# Reading a binder interface on an SseB domain

A tryptophan, with its broad aromatic face, sits on a strand of our target, the SseB protein N-terminal domain-containing protein from Pseudonocardiales. Our partner for it is an 81-residue minibinder. Every structure and binding effect here is computed, not measured.

Target: MEDRPVIPPMVYLACDSVDGDDFIVHVRATKDDERAVFVYSAYDRLLNCCGPHQRWVVLPTRNLERVAEHVHFDMILIDIEMPEELRRKAA

Starting binder: SSKPKVSEIEVESEEGKMVPVYVIEPEDYIILHIKFKDEDFGERFIKELVEKLKDKFLSIEVFKYVDDKGNFRFQLILFKK

The predicted pose of the binder on its target:
Amino acid sequence: MEDRPVIPPMVYLACDSVDGDDFIVHVRATKDDERAVFVYSAYDRLLNCCGPHQRWVVLPTRNLERVAEHVHFDMILIDIEMPEELRRKAA
Amino acid sequence: SSKPKVSEIEVESEEGKMVPVYVIEPEDYIILHIKFKDEDFGERFIKELVEKLKDKFLSIEVFKYVDDKGNFRFQLILFKK
Repeated sequence: MEDRPVIPPMVYLACDSVDGDDFIVHVRATKDDERAVFVYSAYDRLLNCCGPHQRWVVLPTRNLERVAEHVHFDMILIDIEMPEELRRKAA
Repeated sequence: SSKPKVSEIEVESEEGKMVPVYVIEPEDYIILHIKFKDEDFGERFIKELVEKLKDKFLSIEVFKYVDDKGNFRFQLILFKK
């Protein structure tokens, strides 16, 4: 492993809904039945990758382990562009 | 129960450059995110900023990294008193 993305201590987790402290994590199934969540290292990265209508929560990176206790996912995609067809449309 | 407030402000460095700073304000802390193309300037700016802020906050964490486009990024976490 020559180069690794460095993850800051606070990250932005893409969500399908956010209501106060309650949120539903956006989870994407791959063709190999792996489930991925989308995490962004900075607000401008989230905005550029997901568009202005994406819902999100900001949380400590170490808390992703706690998210994994409540939401099944196999991989974390960091700063990956959200495909256009998956992007949230204007309210 | 809305999303944390997000704003962008410009902060003037002691060298006279205007630096955009992203401010994300969850209820219990403040996140500052700053991007630089020049590493040495970025480190000087962050040092100056931390010195100005350290007496106003309980603690300040600083994290430096380089993104996939070669920008030097700093995430500061300001813990309120």

Each trial alters the current lead, initially the starting binder, and changes carry forward only if they improve on it.

## 1. Lys3Asn and Val66Glu

Q: The binder's loop residue Lys3 lies near the target's like-charged Arg55; Val66, on strand 4, has no steady contact. Does Lys3Asn with Val66Glu enhance binding?

A: Yes, predicted binding improves, and this becomes the current lead. Asn3 packs against the target's Trp56, while Glu66 stays uninvolved. Binder Tyr22 gains target Tyr43, and binder Lys35 forms a salt bridge with target Asp44. Relieved repulsion may help, though neither change is tested alone.

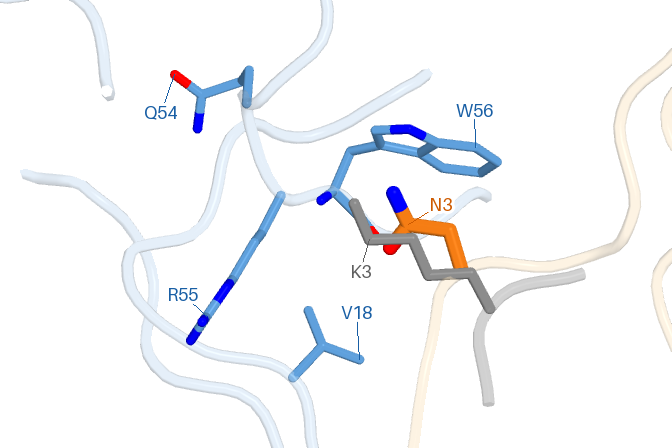
Lys3Asn near target Arg55 and Trp56, with old side chains gray, new ones orange and target residues blue. The close-ups each come from a single predicted structure, whose polar contacts are dashed; the text counts only contacts that most of the models share.

## 2. Ser1Thr and Phe63Leu

Q: Binder Ser1 grazes target residues 18–20, and Phe63, on strand 4, covers target Val6, Ile7, Pro8 and Pro9. True or false: Ser1Thr with Phe63Leu hardly affects binding.

A: False; predicted binding deteriorates sharply, with no reliable placement for the binder. Losing a flat ring against prolines is the likelier cause, but the changes are not separated.

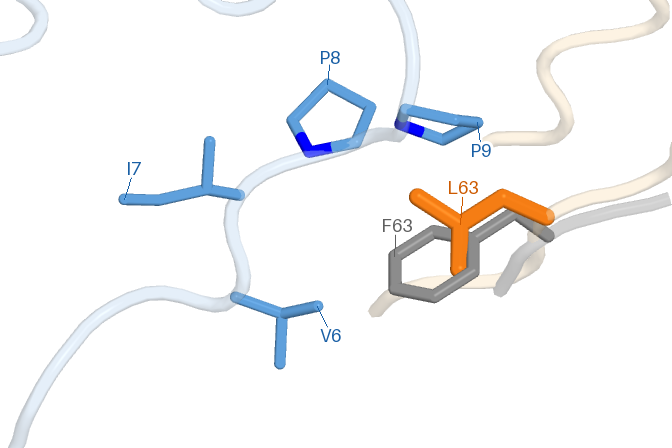
Phe63Leu beside target Val6, Ile7, Pro8 and Pro9.

## 3. Pro4Trp and His33Ser

Q: Binder Pro4 rests on target Trp56, and His33, on strand 3, against target Ala42. Should we expect Pro4Trp with His33Ser to leave binding intact?

A: No, the prediction is much worse, and the docking becomes uncertain. Tryptophan may crowd the site, serine may fall short, or both.

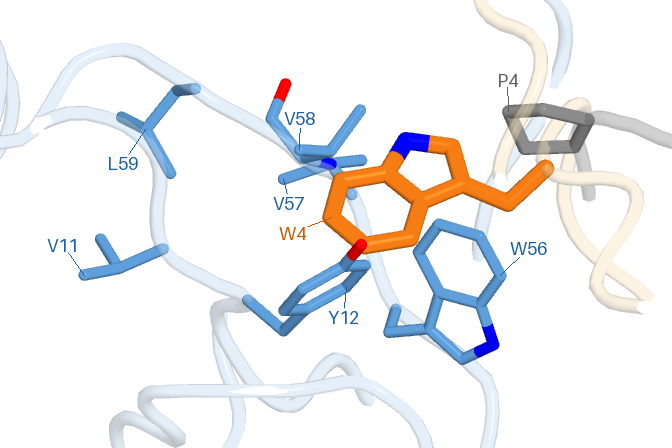
Pro4Trp, overlaid on the earlier pose, near target Trp56 and Val58.

## 4. Ile24Leu

Q: Ile24, on binder strand 2, touches target Tyr12 and Tyr43. Does Ile24Leu strengthen binding?

A: No, it reduces predicted binding. Leucine keeps Tyr12 but trades Tyr43 for target Val58, which binder Pro26 stops touching. With size unchanged, the position of the branch probably matters.

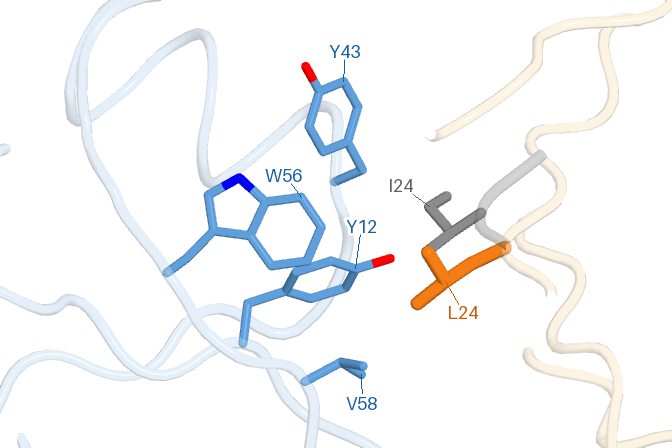
Ile24Leu among target Tyr12, Tyr43, Trp56 and Val58.

## 5. Val6Glu

Q: The binder's Val6, on strand 1, packs against target Tyr43 and Trp56. True or false: Val6Glu makes little difference.

A: False; modelled binding falls steeply, and no convincing complex emerges. A carboxylate against these rings would probably shed water without gaining a charged partner.

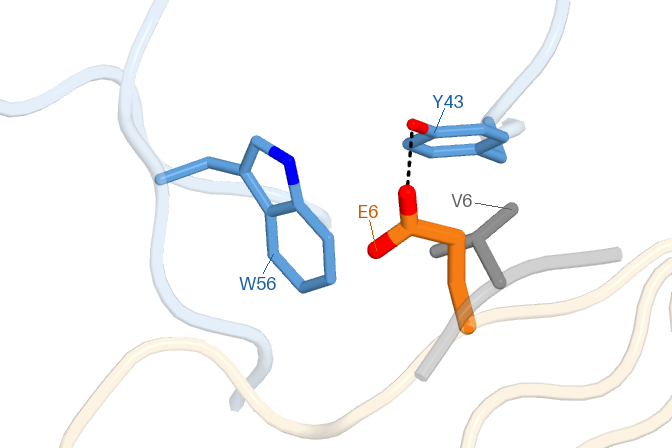
Val6Glu beside target Tyr43 and Trp56.

## 6. Ser2Pro

Q: Ser2, in the binder's opening loop, has no lasting target contact. Will Ser2Pro preserve binding or shift it?

A: Shift it, for the better in the prediction, making this the current lead. Pro2 only brushes target Arg55, but binder Asn3 gains a hydrogen bond to target Trp56's backbone. Proline may stiffen the loop usefully, outweighing a new like-charge approach between binder Glu27 and target Asp21.

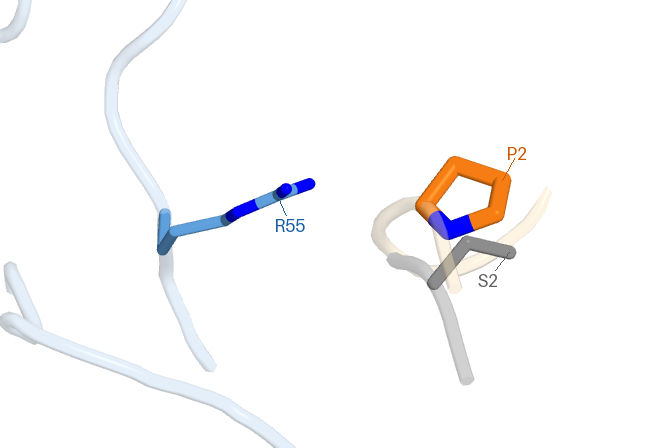
Ser2Pro near target Arg55.

## 7. Tyr29Asp

Q: Tyr29, on binder strand 3, leans on target Met10. Does Tyr29Asp enhance binding?

A: No, computed binding drops heavily, leaving the binder's position unresolved. Short, charged aspartate is probably poor cover for a greasy methionine.

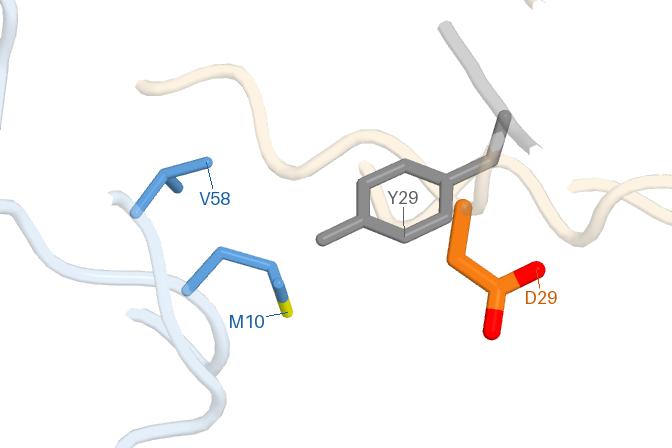
Tyr29Asp, superimposed on the earlier pose, near target Met10 and Val58.

## 8. Arg73Tyr

Q: Arg73, on binder strand 5, forms a salt bridge with target Asp44 and lies against target Arg45 despite their like charges. True or false: Arg73Tyr barely alters binding.

A: False; predicted binding is far weaker, with no dependable arrangement. Tyrosine removes the repulsion but also the salt bridge, apparently a poor trade.

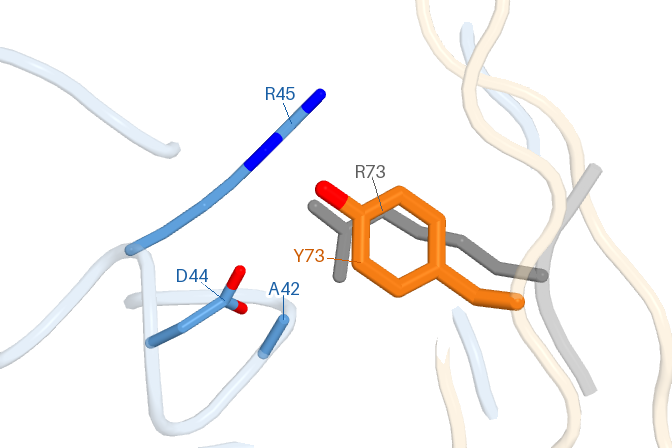
Arg73Tyr near target Ala42, Asp44 and Arg45.

## 9. Val6Ile and Tyr65Phe

Q: Binder Val6 meets target Tyr43 and Trp56; Tyr65, on strand 4, meets the target's own Val6 and Pro8. Should Val6Ile with Tyr65Phe leave binding intact?

A: No, it is predicted to suffer greatly, and the placement becomes doubtful. Isoleucine adds a carbon, while phenylalanine lacks the hydroxyl that can bond to target Ser41, as in the starting design. Either could be responsible.

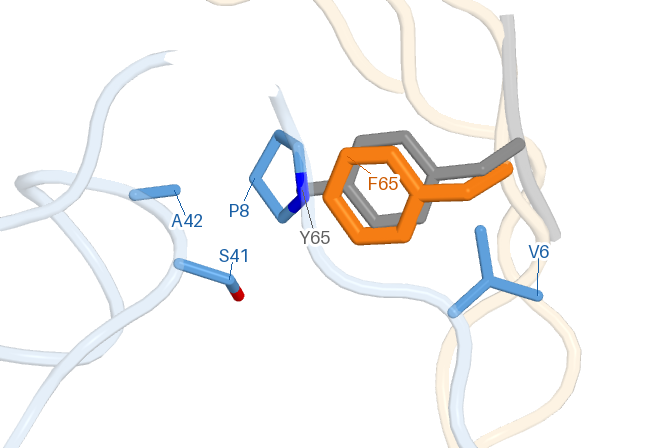
Tyr65Phe near target Val6, Pro8, Ser41 and Ala42.

## 10. Ile31Thr

Q: Ile31, on binder strand 3, also contacts target Met10. Does Ile31Thr improve binding?

A: No, modelled binding is much poorer, without a trustworthy pose. Threonine keeps the branching but is smaller and polar, suggesting that Met10 needs nonpolar bulk.

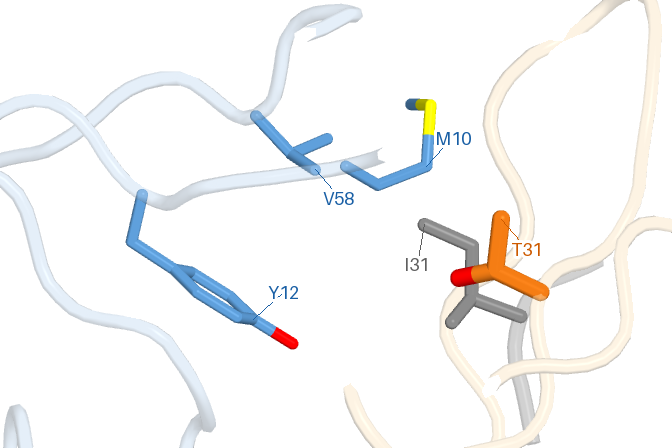
Ile31Thr near target Met10, Tyr12 and Val58.

## 11. Val6Lys

Q: Return to binder Val6, against target Tyr43 and Trp56. True or false: Val6Lys changes binding very little.

A: False; predicted binding declines severely, and the binder finds no clear seat. Lysine can pair with aromatic rings, but both charges fare badly here, suggesting a snug nonpolar spot.

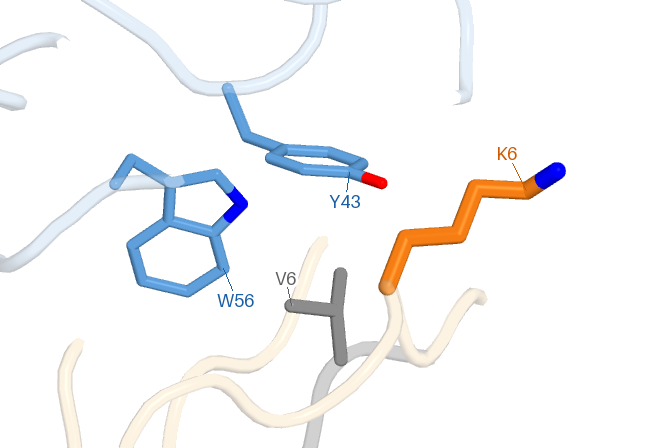
Val6Lys beside target Tyr43 and Trp56.

## 12. Arg73Lys

Q: Binder Arg73 pairs with target Asp44 and lies along Arg45. Will Arg73Lys maintain binding or alter it?

A: Alter it, much for the worse in the model, with the docking unsettled. Charge alone seems insufficient: both lysine and tyrosine lack arginine's flat guanidinium group, which can bridge and stack at once.

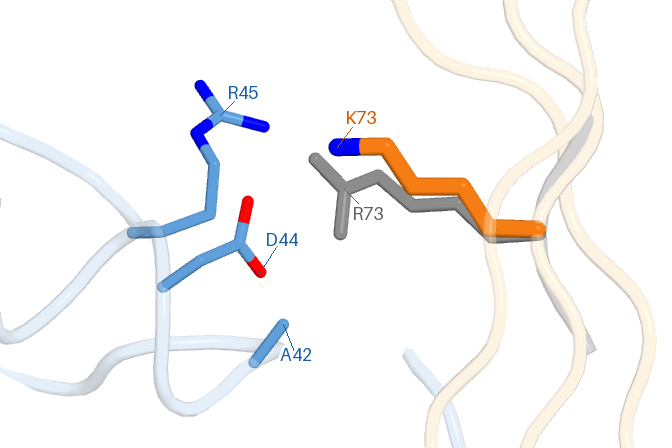
Arg73Lys, laid over the earlier pose, near target Asp44 and Arg45.

## 13. Ile34Phe

Q: Ile34, on binder strand 3, makes no steady target contact. Does Ile34Phe enhance binding?

A: No, it greatly reduces predicted binding. Phe34 stays off the target too; binder Pro26 loses target Val58, and binder Glu27 leaves target Asp21. These shifts hardly explain the drop, though the ring might disturb the binder's fold.

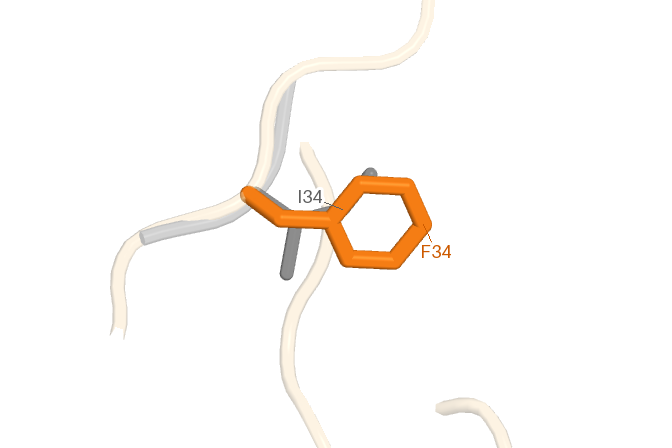
Ile34Phe, with no target residue close enough to draw.

## 14. Ile24Met

Q: In the current lead, binder Ile24 touches target Tyr12 and Trp56. True or false: Ile24Met has little effect.

A: False; computed binding worsens markedly, and no firm pose remains. Like leucine, methionine lacks isoleucine's branch next to the backbone, so shape seems to count alongside hydrophobicity.

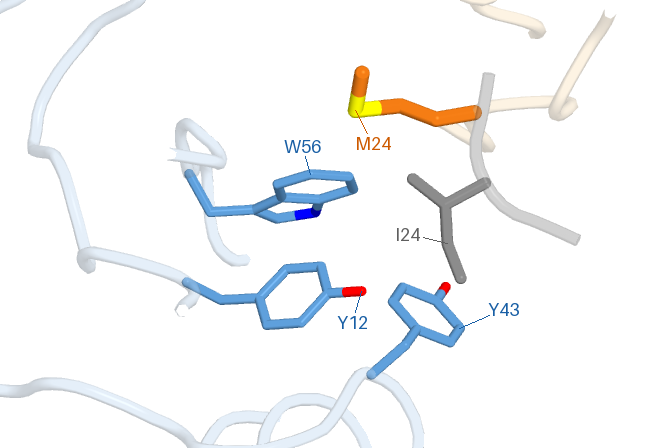
Ile24Met, placed on the earlier pose, near target Tyr12, Tyr43 and Trp56.

## 15. Asn3Ser and Pro4Gly

Q: Binder Asn3 hydrogen-bonds to the backbone of target Gln54 and Trp56 and packs against Arg55 and Trp56, which binder Pro4 also touches. Should Asn3Ser with Pro4Gly leave binding intact?

A: No, predicted binding weakens. Ser3 keeps only the Trp56 bond, and Gly4 scarcely reaches that residue. Binder Pro2 gains packing on target Val57 and a backbone hydrogen bond with Val58, apparently too little compensation. Either change may contribute.

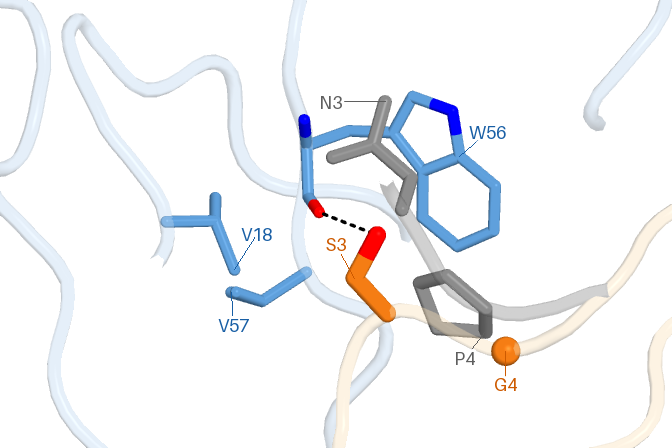
Asn3Ser and Pro4Gly near target Val18, Trp56 and Val57, with the old binder laid onto the new pose.

## 16. His33Asn

Q: Binder His33 sits against target Ala42. Does His33Asn enhance binding?

A: Yes, predicted binding improves, and this becomes the current lead. Asn33 keeps Ala42 and hydrogen-bonds to target Tyr12 and the backbone of Tyr43. Binder Ile24 regains Tyr43, binder Tyr65 bonds to target Ser41, and the Glu27–Asp21 approach disappears. An amide both donates and accepts hydrogen bonds, which probably suits this polar spot.

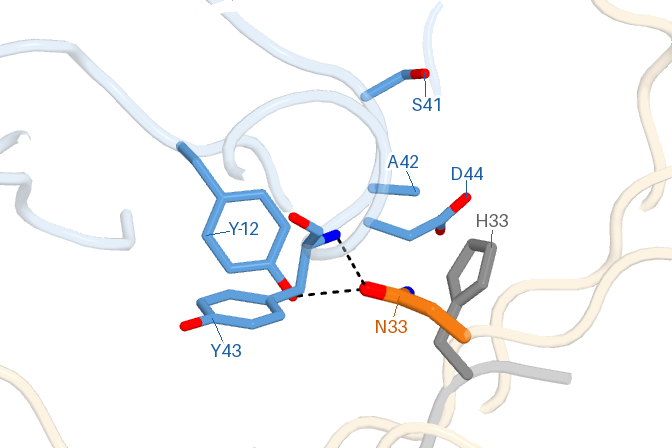
His33Asn among target Tyr12, Ser41, Ala42, Tyr43 and Asp44.

## What this target wants

The best design carries Ser2Pro, Lys3Asn, His33Asn and Val66Glu. Its predicted binding far exceeds the starting binder's, with a confidently modelled interface.

Final binder: SPNPKVSEIEVESEEGKMVPVYVIEPEDYIILNIKFKDEDFGERFIKELVEKLKDKFLSIEVFKYEDDKGNFRFQLILFKK

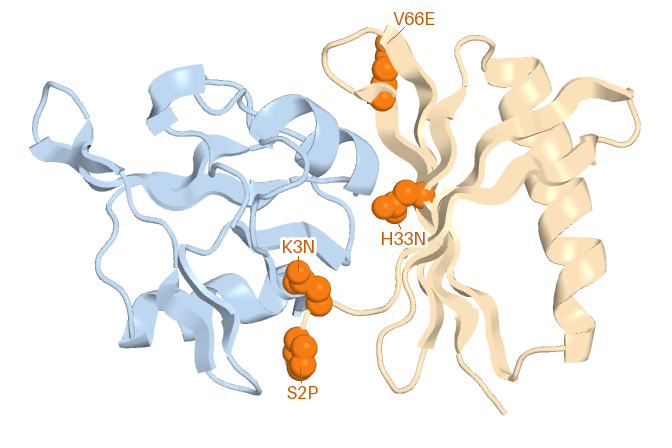
The final complex, with the target pale blue, the binder pale orange and changed side chains as orange spheres.

The predictions favor closely fitted nonpolar side chains: binder Val6 and Ile24 against the target's aromatic rings, and Tyr29 and Ile31 over target Met10. Binder Gln75 and Ile77, never varied, also cover Met10. Binder Phe63 and Tyr65 lie over the target's proline-rich loop and, like Pro4 on target Trp56, seem worth keeping, though each is altered only in a paired trial.

Among polar contacts, they favor binder Asn33 between target Tyr12 and Tyr43, and Arg73 facing target Asp44. Binder Lys35 and Asp68 add salt bridges to Asp44 and Arg45, respectively. In the binder's opening loop, they favor Pro2 and, less certainly, neutral Asn3.

They disfavor charge at binder positions 6 and 29, a small polar residue at 31, phenylalanine at 34, and even the conservative swaps tried at 24 and 73.